# Side-chain recognition of a Novosphingobium peptidyl-prolyl cis-trans isomerase by an antibody Fv

A surface that mixes nonpolar side chains with charges and exposed backbone poses a chemical problem: a binder must cover the nonpolar groups while replacing the hydrogen bonds that the polar ones made with water. The site on this Novosphingobium peptidyl-prolyl cis-trans isomerase was such a surface. All structures and binding outcomes described here were computed, and none was measured.

Target sequence: MMPGNAGRLAALVLAAAVSLGAAPASTAPAAPSPAAASVAPKVRVETLTPGTGEKPPEHSYVLINYKGMLPDGTVFDENQKMPMALDEVVPGFALGLVQMQRGGKYKLTIPPELGYGAQASGPIPANATLVFEIDLLDFKTPDEIAVMQQMHDQQLQGQQAPAPAPQPGQ

Starting antibody Fv: VH: EVQLVESGGGLVQPGGSLRLSCAASGFNFSGYSMSWVRQAPGKGPEWVANIRYWNGTTHYVDSVKGRFTISRDNAKNSLYLQMNSLRAEDTAVYYCARSSKTTRVLDYWGQGTLVTVSS VL: DIQMTQSPSSLSASVGDRVTVTCRASEFILYYLNWYQQKPGKAPKVLIYAADKLESGVPSRFSGSGSGTDFTLTISSLQPEDFATYYCQQDLRYPFTFGQGTKLEIK

The predicted pose of the binder on its target:
């Protein structure tokens, strides 16, 4: 297993603004192709192994394995059990992750506009298409985290049990 | 080799202003989110602000909102912190730090620049 | 804000000892915890990120564990160069708060 150490210097999974909610340019009034028919850049998500259940909604926190590659197969980053906030990853990554199910394995292709764009970054050349293999291991929504916090607070109150002082038969 | 070099610290009276600079080299500065972190004498670090590389979105700790402004100039490989209405509690060493691409951990820090706010 | 409480505040230990530093978050932070080392006169340096992942170039005697609210940094066999102050930091949600630190002295 390669730690994500080199990837921490060159990793490309950081969030970028999604001006493209996949549709903004594509909702413009019709105009002649190519200018009128052009659509916002899209990610491609291919299912390698199906997952089950719900997909992560916006604002989720995900836990993933990933391998980041250039189209020629050159690996530029790889890590296991990485926690990531969807609000803090590049738009192409976030757009892909919201299409995945827990337990599934996916191949995510990110065009340059939704990744690092025209500027080279470490091992990644300018205008690079990025390919990721992703295992979506788990995710939590903000509401689920709030529930976990509430349950944890109740457990601490029980451990610190200032009340009830007298119990029947004590 | 990644290098971050802060400058612009000094002694200033309460209510005054300072502008900190951080010169970056050895990496593609425009591709990284950046933070300011401060550390008061004898205390732990305190995260102050960050700026995202892809859209310029900024976040601040509440105690500096409205007084401090983080900004960047990618053409000059530089990060800035404009500090206005300075208070004694702003006295600290201010570090420029780079966010990891995969997490928000601060994987490289500068040497820091001292800001002293005192009458 | 999420409060981060470290324990102990300081300790002394001998070369070769196993050392444990703990960090407790006031709120559930999943795995969003980093550990930094700071030597006198220097900036902090990351050791562990995402609770248990070792930063590149950091010796394998350092390890992290925990999730939720309770986290541990372990040095399995203390070396003379490990004299430093250690800080935890949560990065689940803004502001990304640090603990107050644990100062480790080598006897």

Residues are numbered sequentially along each chain, without an antibody numbering scheme. In the starting model, the heavy chain met target Glu88 and the region from Tyr116 to Ala120. The light chain covered target Tyr61, the stretch from Asn79 to Met84, and the helix bearing Ile145, Met148 and Gln149. Each design was built from and compared with the baseline, the best sequence up to that point.

## Heavy-chain Tyr32Arg / light-chain Glu55Asp

Predicted engagement of the target by the Tyr32Arg/Glu55Asp variant persisted essentially unchanged. Neither position, in CDR-H1 and CDR-L2 respectively, held a steady target contact before or after replacement, so the added positive charge had no evident partner. The pose shifted, and the baseline was retained.

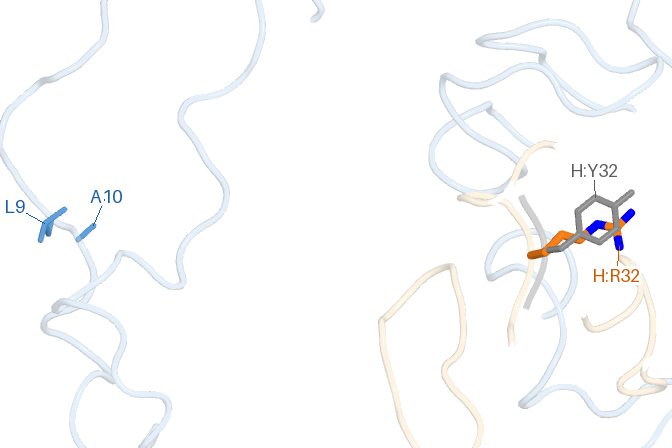
Heavy-chain Tyr32Arg near target Leu9 and Ala10, with the old side chain gray, the new one orange and target residues blue. In every panel, a dashed line is a polar contact in that particular model; the text counts only contacts that most of the models share.

## Light-chain Leu54Asp

Modelled affinity after Leu54Asp was about the same. Exchanging a hydrocarbon for a carboxylate can be costly in a buried position, but neither residue at this CDR-L2 site steadily touched the target. The replacement was not kept.

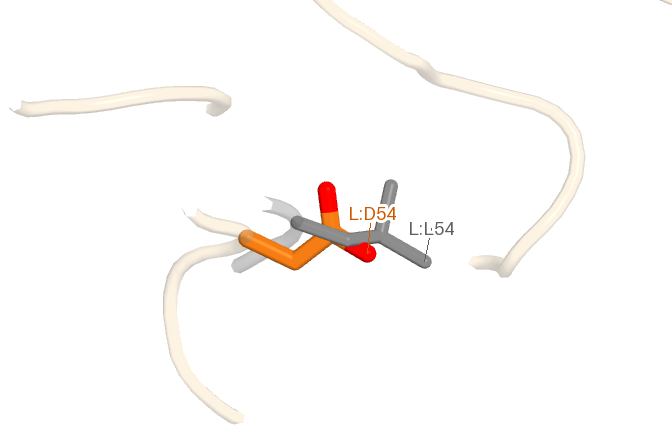
Light-chain Leu54Asp, with no target residue close enough to be drawn.

## Heavy-chain Ser100Glu / light-chain Leu30Phe

The notable point about Ser100Glu/Leu30Phe was that it greatly weakened the predicted interaction. In CDR-L1, Phe30 lay against target Lys140, Ile145 and Met148, as leucine had, while CDR-H3 position 100 made no steady contact in either form. The contacts therefore did not explain the loss. The larger ring or the new charge may have caused the accompanying shift in pose, and both were discarded.

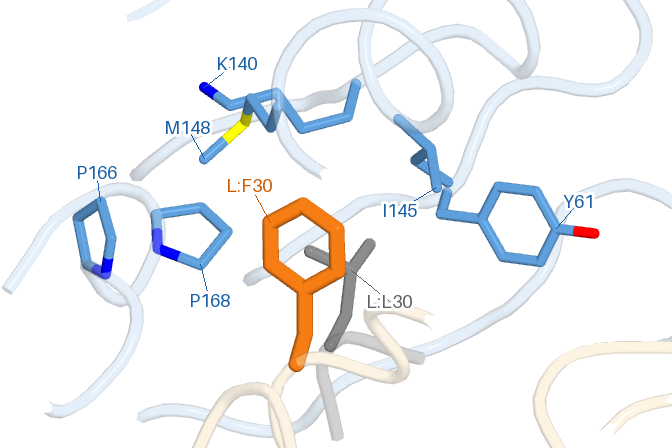
Light-chain Leu30Phe among target Tyr61, Lys140, Ile145 and Met148.

## Light-chain Glu55Asp

With Glu55Asp alone, computed engagement stayed much as it was. The replacement shortened an acidic side chain by one methylene at a position with no stable target partner, and the baseline stood.

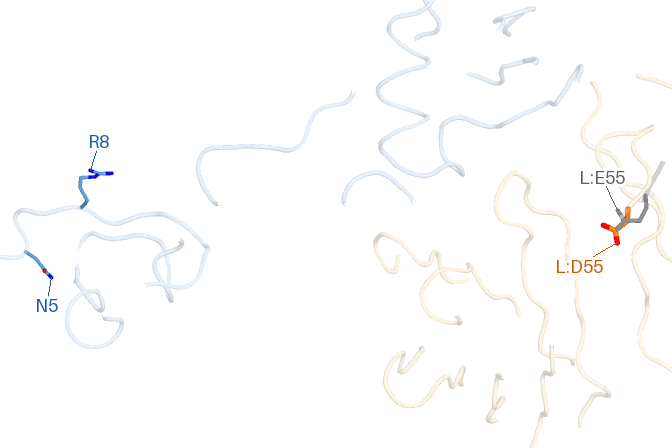
Light-chain Glu55Asp near target Asn5 and Arg8.

## Light-chain Phe28Arg/Tyr31Glu

Predicted affinity after Phe28Arg/Tyr31Glu fell sharply, and the variant could not be placed on the target with confidence. In the baseline, Phe28 had rested on target Met148 and Gln149, with a backbone hydrogen bond to the latter, and Tyr31 had covered target Leu63 and Pro83. Replacing both CDR-L1 rings with charged groups probably removed too much nonpolar packing, although their separate costs were unknown. Neither replacement was kept.

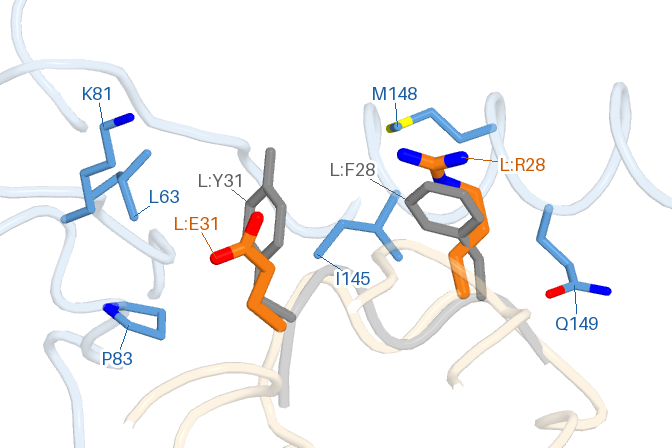
Light-chain Phe28Arg/Tyr31Glu laid onto the earlier pose, beside target Leu63, Pro83, Met148 and Gln149.

## Light-chain Lys53Tyr/Glu55Asp

Lys53Tyr/Glu55Asp greatly weakened the modelled interaction and was rejected. Since Glu55Asp alone had been neutral, the loss pointed to position 53 of CDR-L2. Yet tyrosine preserved the lysine's hydrogen bonds to the backbone of target Gln80 and Lys81 and its packing on Met82, and also reached Asn79. The contacts offered no explanation, though a flexible, positively charged side chain may have suited this loop better than a rigid phenol.

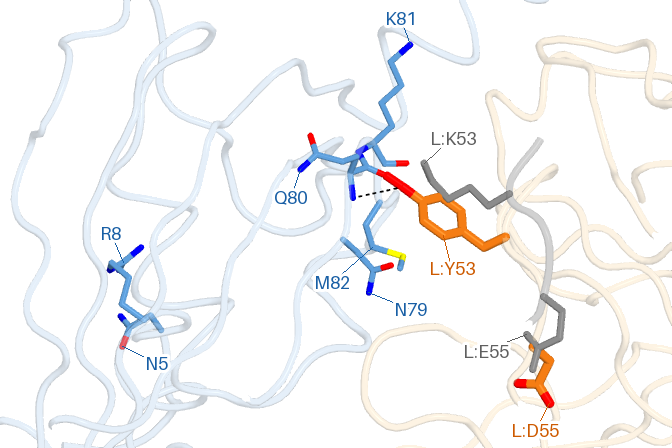
Light-chain Lys53Tyr/Glu55Asp with target Asn5, Arg8 and Asn79 to Met82.

## Heavy-chain Val105Ala

Engagement by the Val105Ala variant was predicted to persist at about the same level. Although this CDR-H3 position adjoined heavy-chain Arg104, which formed a salt bridge with target Glu88, neither valine nor alanine made a steady contact of its own. Valine was retained.

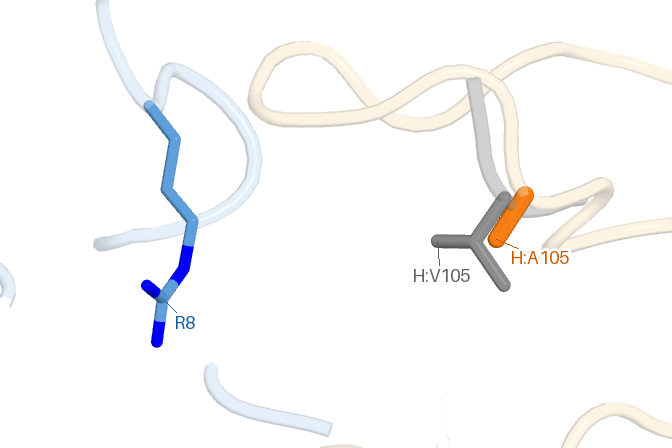
Heavy-chain Val105Ala near target Arg8.

## Heavy-chain Trp54Met/Thr103Glu

Computed affinity after Trp54Met/Thr103Glu was reduced. In CDR-H2, Trp54 had lain against target Glu88, whereas methionine touched Pro91 instead. In CDR-H3, Glu103 kept the threonine's contact with target Met82 but brought a charge to that nonpolar side chain. Either the loss of the broad indole or the cost of shielding a carboxylate from water could have been responsible, and the baseline was unchanged.

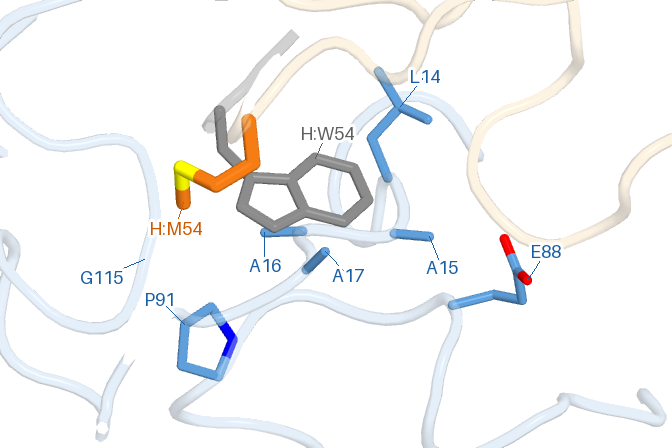
Heavy-chain Trp54Met with target Glu88, Pro91 and Gly115.

## Heavy-chain Asn28Trp / light-chain Glu55Tyr

Asn28Trp/Glu55Tyr left the predicted interaction largely alone. In CDR-H1, a hydrogen bond from Asn28 to the backbone of target Ala120 gave way to tryptophan packing on Tyr116 and Gln119. Light-chain Tyr55 found no steady partner, while light-chain Ser26 gained a backbone hydrogen bond to target Gln149 in the shifted pose. Gains and losses may have balanced, and the pair was not adopted.

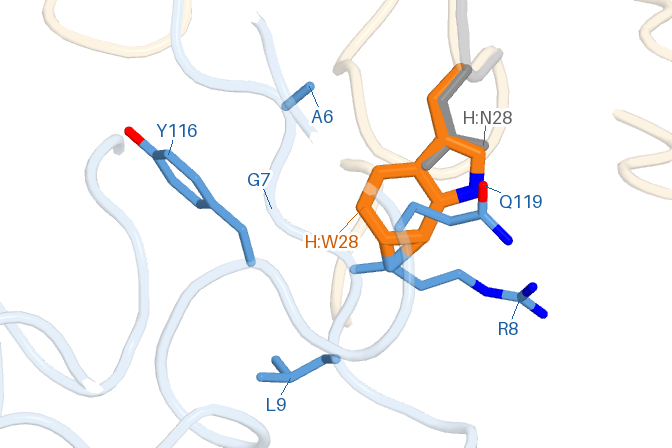
Heavy-chain Asn28Trp near target Tyr116 and Gln119, with the old binder laid onto the new pose.

## Heavy-chain Tyr53Trp / light-chain Tyr31Asp

Predicted engagement by the Tyr53Trp/Tyr31Asp variant intensified. Heavy-chain Tyr53, in CDR-H2, had contacted target Tyr116, and the larger indole spanned both Tyr116 and Val90. Light-chain Asp31 gave up the tyrosine's packing on target Leu63 and only grazed Pro83, while neighbouring light-chain Tyr32 gained a hydrogen bond to the backbone of target Ala85.

Wider nonpolar coverage and a reseated CDR-L1 were both plausible causes. The result also showed that an acid at light-chain position 31 could be accommodated, at least in this combination. Both replacements entered the baseline.

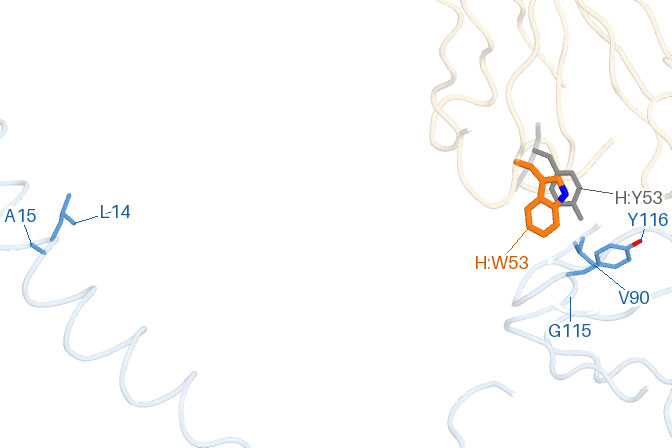
Heavy-chain Tyr53Trp with target Val90, Gly115 and Tyr116.

## Heavy-chain Lys101Asp

Modelled affinity after Lys101Asp was little changed. In the new baseline, this CDR-H3 lysine only brushed target Tyr116 and Ser121. Aspartate instead lay against target Val89 and formed a backbone-to-backbone hydrogen bond with it. The charge reversal thus relocated the contact without evident benefit and was not carried forward.

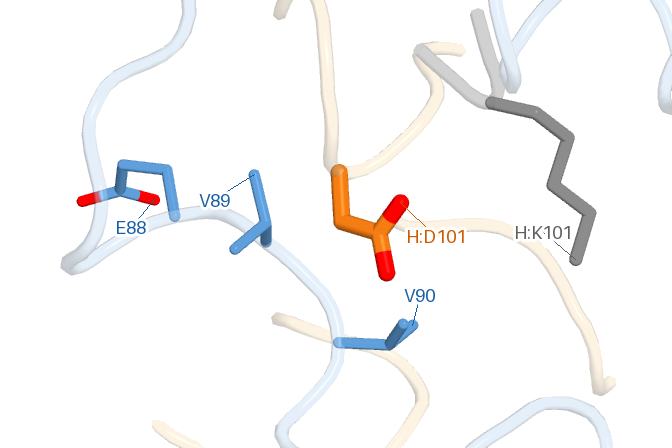
Heavy-chain Lys101Asp near target Glu88, Val89 and Val90, with the old binder laid onto the new pose.

## Heavy-chain Gly31Thr

The effect of Gly31Thr was to strengthen the predicted interaction. Glycine had made no steady contact from this CDR-H1 position, whereas threonine fitted against target Tyr116, Gln119 and Ser121 and hydrogen-bonded to Ser121. A compact side chain bearing both a methyl and a hydroxyl appeared well matched to this partly aromatic, partly polar patch. Thr31 joined the baseline.

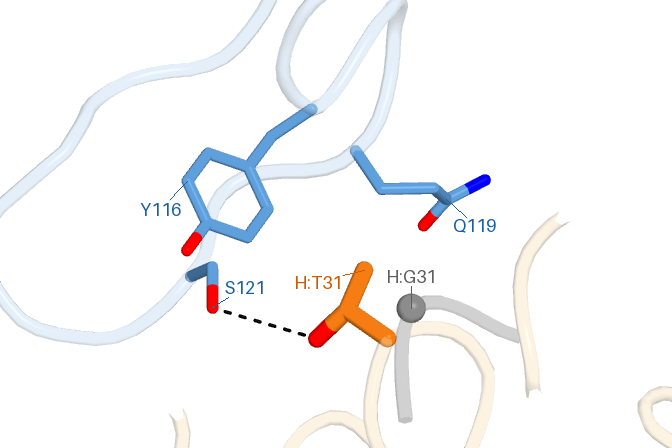
Heavy-chain Gly31Thr against target Tyr116, Gln119 and Ser121.

## Heavy-chain Thr31Gly / light-chain Leu92Tyr

Computed engagement by the Thr31Gly/Leu92Tyr variant waned. The return to glycine erased the threonine's contacts. In CDR-L3, Tyr92 still packed against target Tyr61 and Ile145 but lacked the leucine's backbone hydrogen bond to Tyr61, and light-chain Leu30 lost touch with target Lys140. Given the preceding design, the reversion probably contributed, leaving the tyrosine's own effect uncertain. Thr31 and Leu92 were retained.

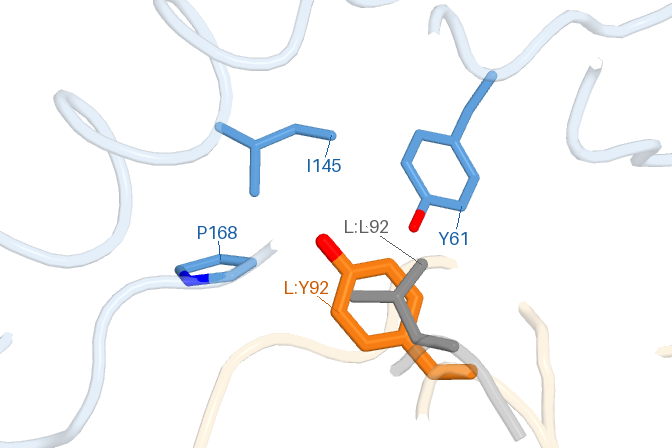
Light-chain Leu92Tyr with target Tyr61, Ile145 and Pro168.

## Light-chain Glu27His

Predicted affinity after Glu27His remained about level. Both side chains rested against target Gln149, suggesting that this CDR-L1 contact did not depend on a negative charge. Glutamate stayed in the baseline.

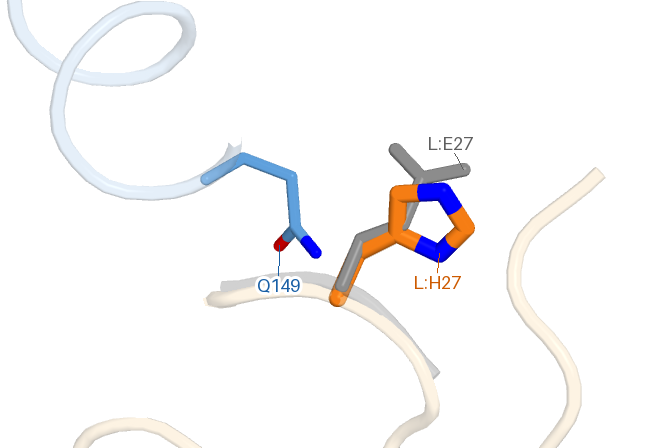
Light-chain Glu27His beside target Gln149.

## Light-chain Lys53Ser

Lys53Ser greatly weakened the modelled interaction and was discarded. Serine, apparently too short to reach, lost the packing on target Asn79 and Met82 and the hydrogen bonds to the backbone of Gln80 and Lys81. The pose shifted, and heavy-chain Thr31 lost its contacts too. New contacts from heavy-chain Lys101 to target Leu12 and light-chain Ser26 to target Gln149 did not compensate. Together with the tyrosine result, this suggested a need for lysine's combination of reach, flexibility and charge.

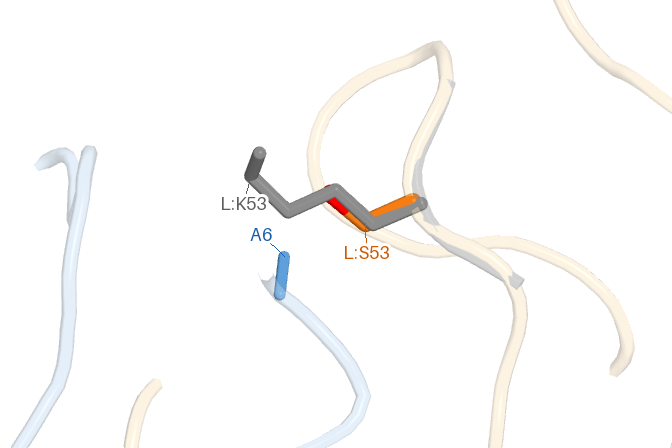
Light-chain Lys53Ser near target Ala6, with the old binder laid onto the new pose.

## Heavy-chain Lys101Gln/Thr102Asn

Engagement by the Lys101Gln/Thr102Asn variant was predicted to intensify. Gln101 preserved the packing on target Tyr116 and the hydrogen bond to Ser121 that lysine made in this baseline. Thr102 had touched target Met84, whereas Asn102 lay on Val89 and hydrogen-bonded to Tyr116 and the backbone of Val90. Heavy-chain Thr31 meanwhile lost its contact with Tyr116.

An amide can both donate and accept hydrogen bonds, which may have let Asn102 link two target segments, but removing the lysine's charge could also have helped. Both CDR-H3 replacements were carried forward.

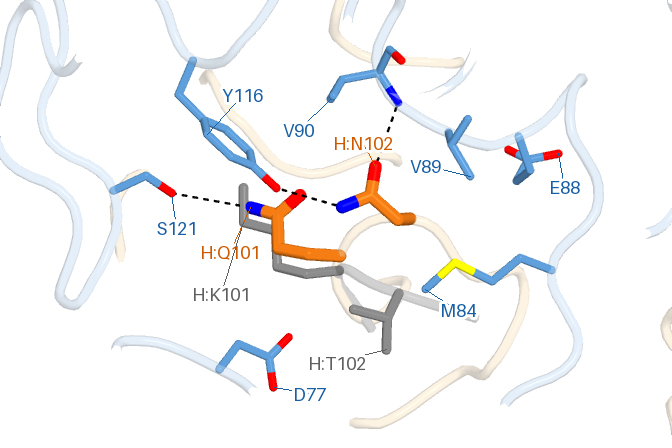
Heavy-chain Lys101Gln/Thr102Asn with target Met84, Val89, Val90, Tyr116 and Ser121.

## Light-chain Tyr32Phe/Tyr94Lys

Computed affinity after Tyr32Phe/Tyr94Lys was roughly unchanged. Phe32 kept the packing on target Tyr61, Pro83 and Met84 but lost the hydrogen bonds to the backbone of Met84 and Ala85. In CDR-L3, Lys94 gave up the tyrosine's hydrogen bond to target Glu88 and, despite its complementary charge, formed no steady contact. Heavy-chain Thr31 regained target Tyr116. The two hydroxyls seemed dispensable in this combination, but the baseline was retained.

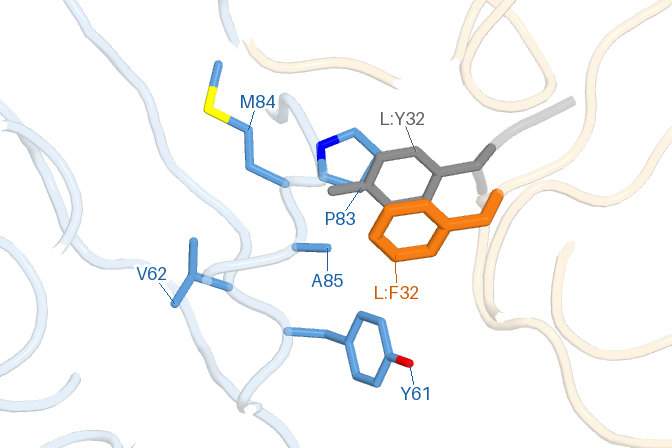
Light-chain Tyr32Phe with target Tyr61, Pro83, Met84 and Ala85.

## The resulting Fv and the demands of the site

The best design combined heavy-chain Gly31Thr/Tyr53Trp/Lys101Gln/Thr102Asn with light-chain Tyr31Asp. Its predicted binding was far better than that of the starting Fv, and its interface was modelled with confidence.

Final sequence: VH: EVQLVESGGGLVQPGGSLRLSCAASGFNFSTYSMSWVRQAPGKGPEWVANIRWWNGTTHYVDSVKGRFTISRDNAKNSLYLQMNSLRAEDTAVYYCARSSQNTRVLDYWGQGTLVTVSS VL: DIQMTQSPSSLSASVGDRVTVTCRASEFILDYLNWYQQKPGKAPKVLIYAADKLESGVPSRFSGSGSGTDFTLTISSLQPEDFATYYCQQDLRYPFTFGQGTKLEIK

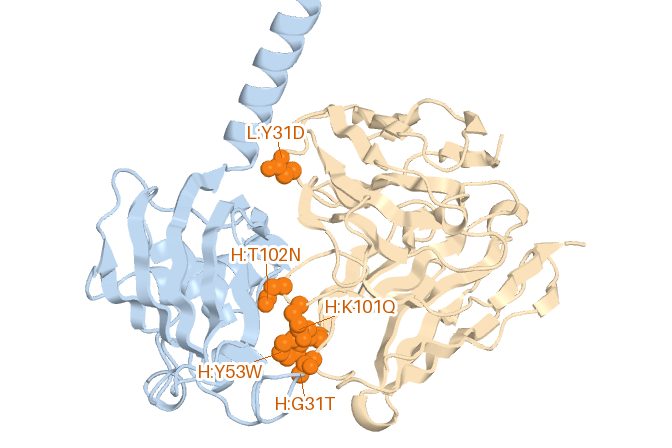
The final complex, with the target pale blue, the binder pale orange and side chains that differ from the start as orange spheres.

In the heavy chain, the predictions favored broad aromatic rings at positions 53 and 54, covering target Glu88 to Pro91 and Tyr116, with neutral hydrogen-bonding side chains nearby: threonine at 31 and glutamine at 101 for target Ser121, and asparagine at 102 for Tyr116 and the Val90 backbone. Of these preferences, only Thr31 was established by a single replacement. Heavy-chain Arg52 and Arg104 formed salt bridges with target Glu88 but were never varied.

In the light chain, the clearest predicted preference was lysine at 53, facing the backbone of target Gln80 and Lys81. A ring at 32, either tyrosine or phenylalanine, covered target Tyr61, Pro83 and Met84, while Phe28, Leu30 and Leu92 supplied nonpolar packing along the helix from Ile145 to Gln149.

The predictions argued against shortening light-chain Lys53 or making it aromatic, and against charging light-chain positions 28 and 31 together. They also disfavored heavy-chain Ser100Glu with light-chain Leu30Phe, and heavy-chain Trp54Met/Thr103Glu. Little was gained at light-chain positions 27, 54 and 55 or heavy-chain positions 32 and 105. Overall, the models favored preserving the light chain's hold on the target while fitting the heavy-chain loops more closely around Val90, Tyr116 and Ser121.